# A helical minibinder against Cmr5

The surface this binder covers on its target, Marinobacterium Cmr5, is mostly helical. One side comes from a stretch near the target's N-terminus and the other from a helix near its C-terminus, together offering leucine and aromatic side chains among glutamines and charged residues. The 76-residue binder lays its first two helices across this patch.

Target sequence: MSPRKSVETASRQQTIAQQRAGFALKKVLAVTPDKETANRFKAYANSLPAMIQTNGIGQALAFAKMKGNGRGPEASAWLALYKAVSEWLTTGERGIWPAQQDVMEAIVAGDQYQYQRAHAEAQALLSWIKQFARAEIAGDSHE

Starting binder: QTFEERALKSIQRMVKRLRNGIDEDEILSTLEAVVVLGELLMNMLGVDDITIYDDNGNVLTTIKEIKEIYKERKSQ

Backbone model:
Amino acid sequence: MSPRKSVETASRQQTIAQQRAGFALKKVLAVTPDKETANRFKAYANSLPAMIQTNGIGQALAFAKMKGNGRGPEASAWLALYKAVSEWLTTGERGIWPAQQDVMEAIVAGDQYQYQRAHAEAQALLSWIKQFARAEIAGDSHE
Amino acid sequence: QTFEERALKSIQRMVKRLRNGIDEDEILSTLEAVVVLGELLMNMLGVDDITIYDDNGNVLTTIKEIKEIYKERKSQ
Repeated sequence: MSPRKSVETASRQQTIAQQRAGFALKKVLAVTPDKETANRFKAYANSLPAMIQTNGIGQALAFAKMKGNGRGPEASAWLALYKAVSEWLTTGERGIWPAQQDVMEAIVAGDQYQYQRAHAEAQALLSWIKQFARAEIAGDSHE
Repeated sequence: QTFEERALKSIQRMVKRLRNGIDEDEILSTLEAVVVLGELLMNMLGVDDITIYDDNGNVLTTIKEIKEIYKERKSQ
């Protein structure tokens, strides 16, 4: 019987794509218990990539942070989406900026190279969030 | 439910969408999502492949099969 060496060797290493996908799924799963928040999160995850493309990551995230300030499912959904992107960009092994900084503070202090990397990473993360939100968050009437 | 169980359900739903027809511009990205999440799961579970079933227990596909479809489609 062959040892499981090849399987364990593969399981030791996660690609950046695997890490991004796992992170994105965890963030999507975190909003699913609140149906109203989850439905809005799904809609906003579909919108934010275009806002970043059109207005730049700084303006788009400032908007999301502003909308996340308040109460109710719209604010909760914007805040969850903002924090997912902020956490991905500022913490963890793959963060662009020092740990524990909020992404808006990091963007203000960062250079152009960091800004371009943040744009690319945010788009990559949001692509996964959008896909997983479609998979995990059914519409109110279309399950 | 564990993260692994939730991830497997997400894969199942995406595979169902692929089989039931989705917009052409979403096919490649959906295949990629299944492959990447499937590889994450194989790493976490320590297995070489994962079989994806429908809700009735019928086989839909495997992660290896989806990887071949993704490679083939991406090369076009």

All structures and outcomes here are computed rather than measured, with each design judged at its predicted interface. Every trial applies mutations to the binder and compares the result with the running best.

## Along the two contact helices

Trial 1 combines R6V, S29K and L40A. On helix 1, R6 lies against target L29 and hydrogen-bonds to target T32. On helix 2, S29 hydrogen-bonds to target Q131, and L40 rests on target Q14 and Q18. The variant ranks lower than the start, with no reliable placement on the target. Shortening R6 and L40 may remove useful contact surface, though the lysine could also contribute.

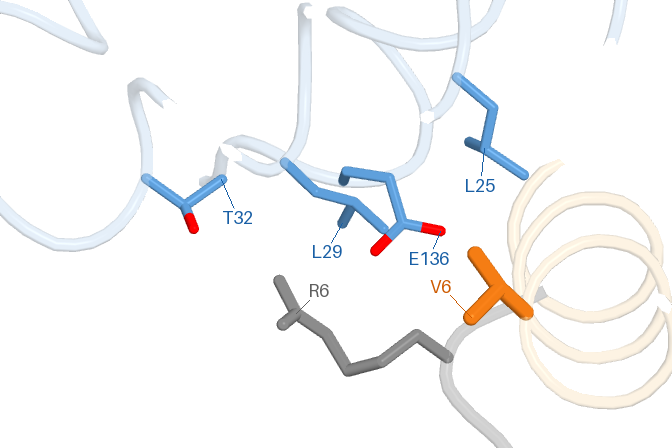
R6V near target L25, L29, T32 and E136, with the old side chain gray, the new one orange and target residues blue. In every panel, a dashed line is a polar contact in that particular model; the discussion ignores those that don't recur across predictions.

Trial 2 makes S10R, E39A and L45A. S10 hydrogen-bonds to target E136, E39 grazes target Q18, and L45 has no lasting contact. Predicted binding is weaker, and the binder's position becomes uncertain. Arginine might seem a natural partner for E136, but it may be too long for a site that holds a serine.

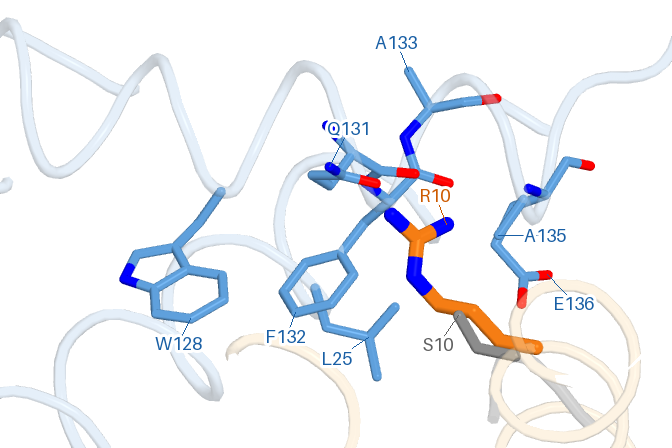
S10R, laid onto the earlier design's pose, among target L25, W128, Q131, F132, A135 and E136.

Trial 3 brings R6L, R17D and L37I. R6 touches target L29 and T32, R17 sits near the like charge of target R134, and L37 nestles against target L25 and F132. The design comes out behind in the prediction and lacks a dependable pose. Any benefit from relieving the charge repulsion is apparently outweighed, perhaps by the shorter side chain at 17 or the altered shape at 37.

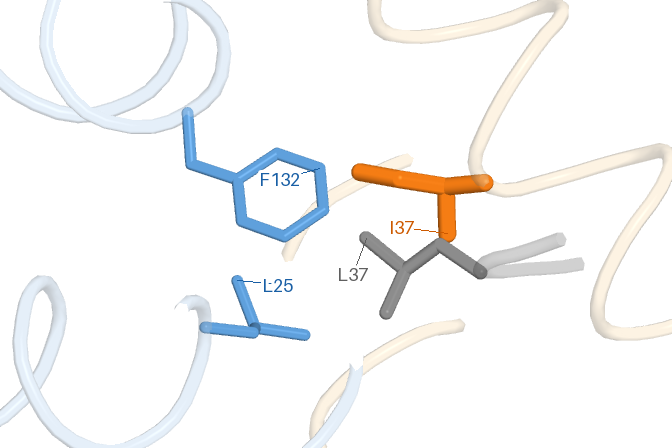
L37I beside target L25 and F132.

## The middle of the interface

Trial 4 introduces M14I, A33Q and M42A. M14 leans on target F132 and A33 on target W128, while M42 makes no regular contact. This variant ranks higher and becomes the running best.

Q33 keeps the W128 contact, lies along target Q131, and hydrogen-bonds to Q131 and to both the side chain and backbone of target S127. I14 also meets Q131. Elsewhere, R6 forms a salt bridge with target E136, S10 reaches F132, and R17 bonds to Q131, while L37 loses target L25 and N43 its bond to target Q18. Glutamine's reach and its ability to donate and accept hydrogen bonds offer an attractive explanation, but the three mutations share the credit.

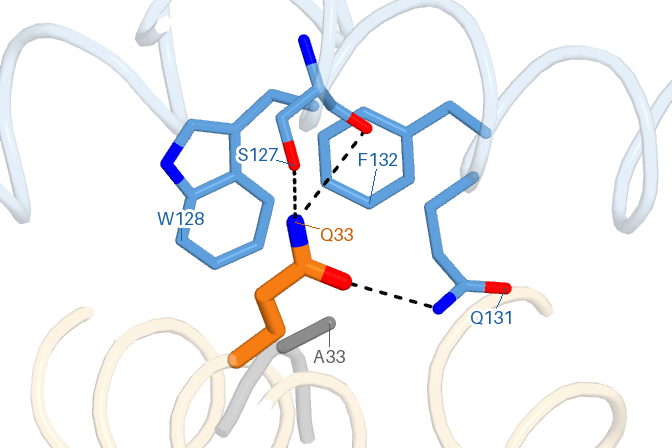
A33Q with target S127, W128, Q131 and F132.

In trial 5 the mutations are D25S, S29E and S75A. None of these residues holds a steady contact in the running best, where S29 no longer bonds to target Q131. Predicted binding is stronger, and all three are carried forward. E29 now hydrogen-bonds to target S127, while S25 and A75 stay clear of the target. The longer glutamate plausibly extends the polar network around Q33.

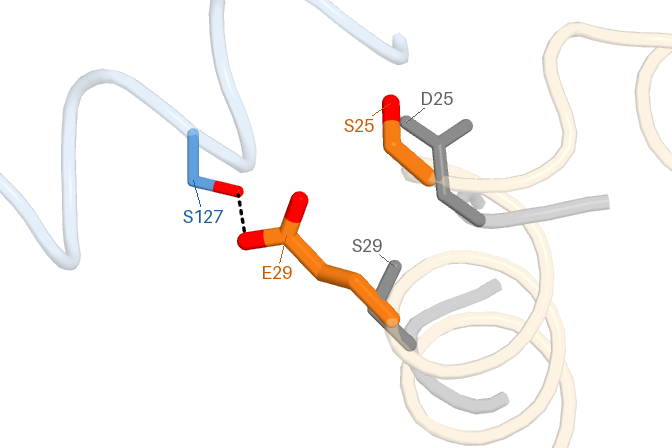
S29E and D25S, with target S127.

Trial 6 tests K9N, V36K and M44T. V36 is tucked against target A17, Q18 and W128; K9 only brushes target E136, and M44 has no consistent partner. The variant falls far behind in the prediction, with no trustworthy pose. The likeliest cause is V36K, which puts a long, charged side chain where a compact hydrophobic one fitted.

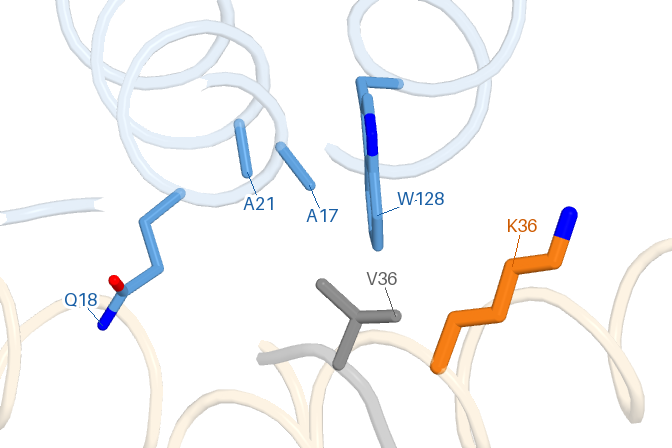
V36K among target A17, Q18, A21 and W128.

## Helix 1 and the polar rim

Trial 7 changes helix 1 with R6Q, A7E and R17M. R6 contacts target L29 and pairs with target E136, and A7 just reaches target L25. R17 bonds to target Q131 and lies along target R134 despite their shared charge. The design ranks far lower and cannot be placed with confidence. Removing both arginines while adding a carboxylate near a leucine may cost polar contacts and disturb a hydrophobic one.

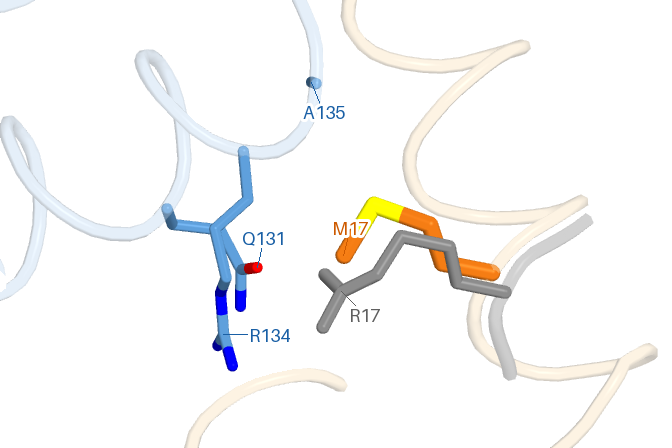
R17M near target Q131, R134 and A135.

Trial 8 pairs A7G with I27K. A7 has only its glancing contact with target L25, and I27 has no stable one. The pair comes out ahead in the prediction and joins the running best. G7 still skims L25 and K27 finds no partner, so the contacts do not explain the gain.

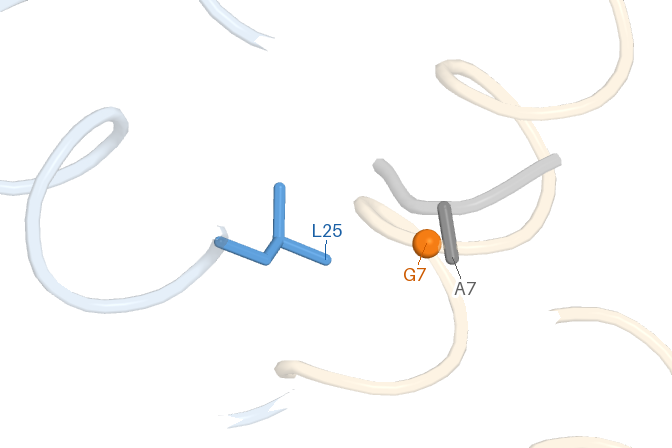
A7G beside target L25.

Trial 9 applies R17I, Q33F and N43S. R17 contacts target Q131 and R134, Q33 bonds to target S127 and Q131 while resting on W128, and N43 grazes target S11 and R12. Predicted binding is much weaker, and the binder shifts.

F33 lies against target W128, Q131 and F132 but forms no hydrogen bonds. I17 hardly reaches R134, S43 loses contact, and I14 trades Q131 and F132 for R134. Nonpolar contact seems a poor substitute for the lost bonds at 17 and 33.

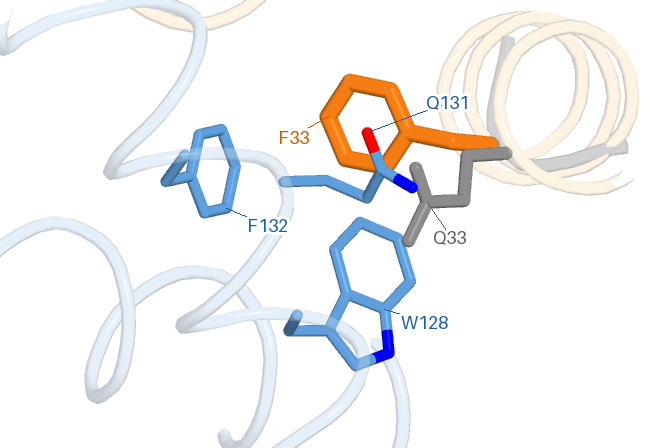
Q33F with target W128, Q131 and F132, the old binder laid onto the new pose.

## The target's N-terminal end

Trial 10 makes two conservative mutations, L45I and V47I. L45, at the end of helix 2, lightly touches target R4, and V47 in the following loop rests against the same residue. The variant ranks about level with the running best and is not kept. Neither isoleucine maintains the contact, suggesting that R4 contributes little.

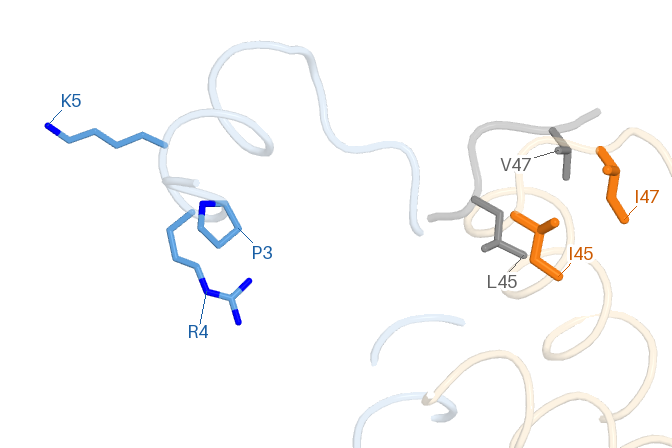
V47I and L45I near target P3, R4 and K5.

Trial 11 combines F3Q and Q33Y. F3 covers target G22, L25 and K26, while Q33 bonds to target S127 and Q131 beside W128. The design ranks much lower, and no convincing pose emerges. Glutamine probably cannot replace the broad hydrophobic face of F3, and tyrosine's hydroxyl is unlikely to land where the amide of Q33 did.

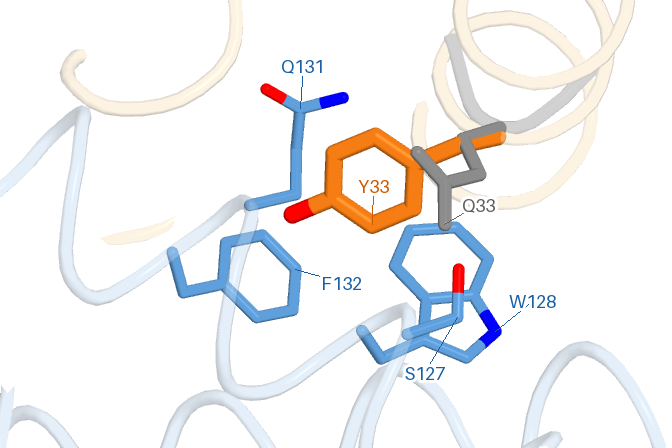
Q33Y, laid onto the earlier design's pose, with target S127, W128, Q131 and F132.

## Around the target's aromatic residues

Trial 12 makes R6K and S10V. R6 touches target L29 and forms a salt bridge with target E136; S10 sits against target F132 and also bonds to E136. The variant comes out ahead in the prediction, and both mutations are kept.

K6 retains L29 and V10 retains F132, but neither bonds to E136, which still pairs with binder R13. F3 gains target L29 and I14 gains target A135, while L37 loses a contact with target W128. A small hydrophobic side chain beside F132 may be worth more than those polar bonds, although the lysine's part cannot be separated.

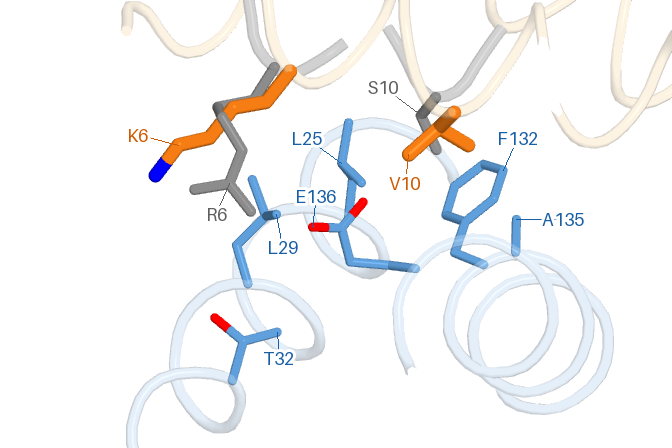
S10V and R6K with target L25, L29, T32, F132, A135 and E136.

Trial 13 brings E26S, Q33T and L40F. E26 forms a salt bridge with target R134, Q33 links target S127 and Q131, and L40 rests on target Q14 and Q18. Predicted binding is far weaker, with a shifted pose.

S26 loses the salt bridge. T33 bonds to target W128 and Q131 but not S127, and F40 extends to target G22. Meanwhile, I14 and R17 both let go of Q131. The shorter polar residues and bulkier ring may together seat the binder less favorably.

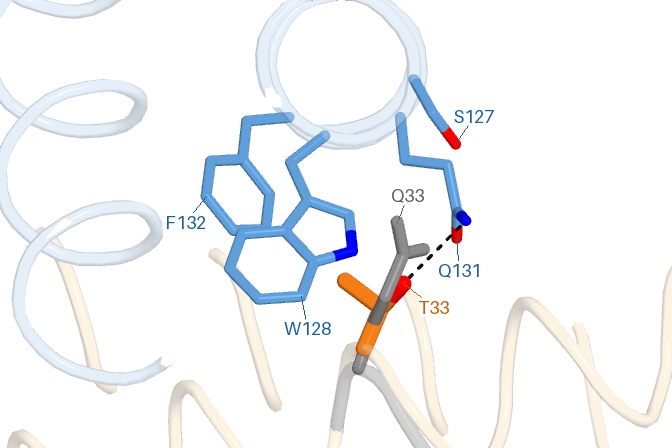
Q33T among target S127, W128, Q131 and F132.

Trial 14 tries R13Y, R17N and Q33W. R13 pairs with target E136 and both touches target A135 and bonds to its backbone. R17 and Q33 bond to target Q131, and Q33 also to target S127. The design comes out far behind in the prediction, without a well-defined pose. Much of the polar network is replaced at once, and tryptophan may also crowd the site.

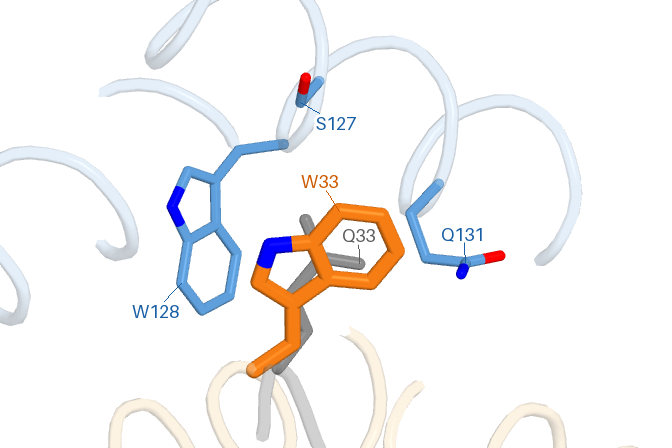
Q33W near target S127, W128 and Q131.

Trial 15 consists of I14M and L40H. I14 contacts target Q131, F132 and A135, and L40 contacts target Q14 and Q18. The variant ranks far lower. M14 keeps Q131 and F132 but loses A135, while H40 keeps the leucine's partners. These modest changes do not readily explain so large a drop, though histidine may bury less favorably than leucine.

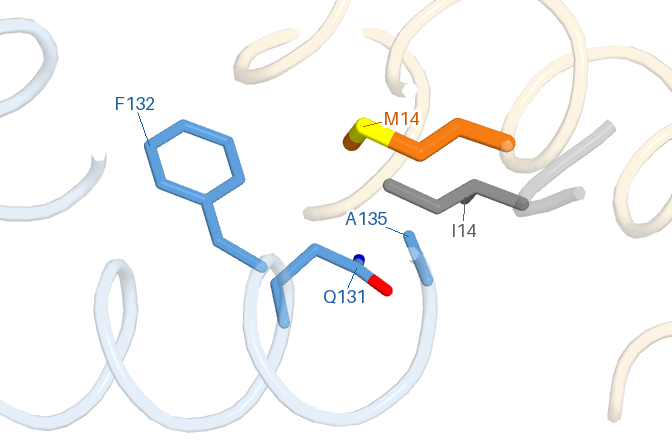
I14M with target Q131, F132 and A135.

Trial 16 combines R13L, K16Y and L37I. R13 holds target A135 and E136, K16 has no persistent contact, and L37 leans on target F132. Predicted binding is much weaker, and the placement is unreliable. Leucine cannot make R13's polar bonds, which is one plausible cause. L37I has now appeared in two lower-ranking variants, though never alone.

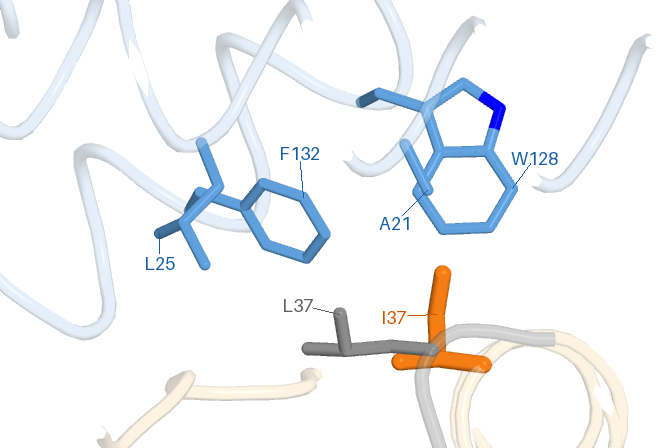
L37I, laid onto the earlier design's pose, near target A21, L25, W128 and F132.

Trial 17 makes E29D, Q33A and L40M. E29 bonds to target S127, Q33 to target S127 and Q131, and L40 lies on target Q14 and Q18. The design ranks lower, and the binder moves.

D29 bonds to target S127 and W128, while A33 touches target W128 and F132 without hydrogen bonds. M40 exchanges Q14 for target G22, E26 gains a salt bridge to target K130, and I14 loses Q131. The new contacts apparently fail to compensate, consistent with glutamine being useful at 33.

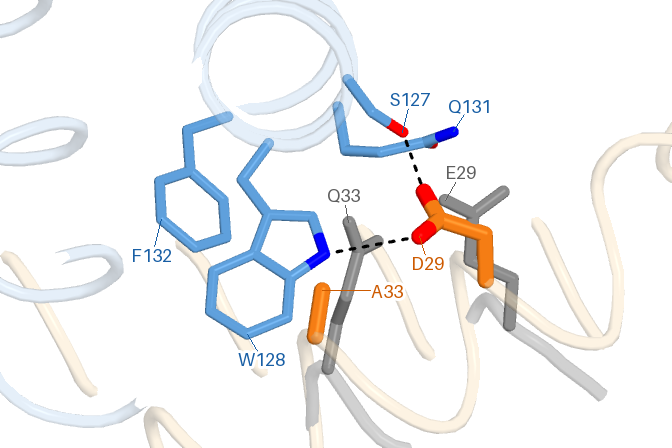
Q33A and E29D with target S127, W128, Q131 and F132.

## What the target wants

The best design overall comes from trial 12. It carries R6K, A7G, S10V, M14I, D25S, I27K, S29E, A33Q, M42A and S75A, ranks far higher than the start, and has a confidently predicted interface.

Final binder: QTFEEKGLKVIQRIVKRLRNGIDESEKLETLEQVVVLGELLANMLGVDDITIYDDNGNVLTTIKEIKEIYKERKAQ

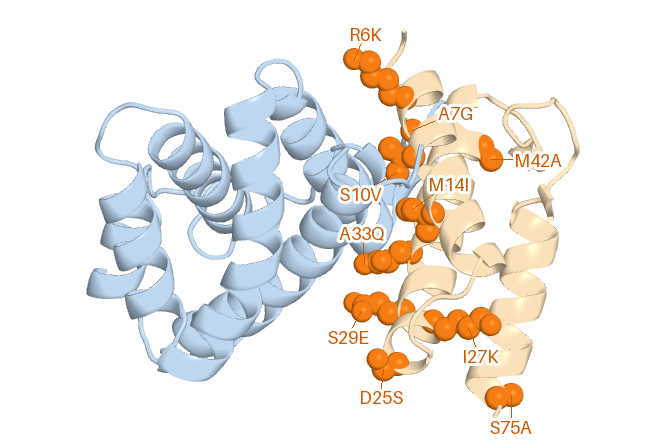
The whole final complex, with the target pale blue, the binder pale orange and side chains that differ from the start as orange spheres.

Because mutations came in groups, each positional preference is an inference. The predictions favor compact hydrophobic side chains around the target's aromatics: binder V10, I14 and L37 against target F132, and V36 against target A17, Q18 and W128. Toward the edges they favor an aromatic F3 over target L25, K26 and L29, the aliphatic stem of K6 along L29, and leucine at 40 against target Q14 and Q18.

They also favor polar side chains with enough reach. Binder Q33 links target S127 and Q131, supported by E29 at S127 and by T30 and R17 at Q131. Binder R13 pairs with target E136, and binder E26 with target R134. Every variant replacing Q33, whether with a smaller or an aromatic residue, ranks lower, as does every variant replacing R13, R17 or L40.

The predictions argue against placing a charge at 36, a long side chain at 10 or a polar residue at 3, and against removing R17 merely because it lies near another arginine. Above all, they disfavor trading the hydrogen bonds around target S127 and Q131 for extra hydrophobic bulk.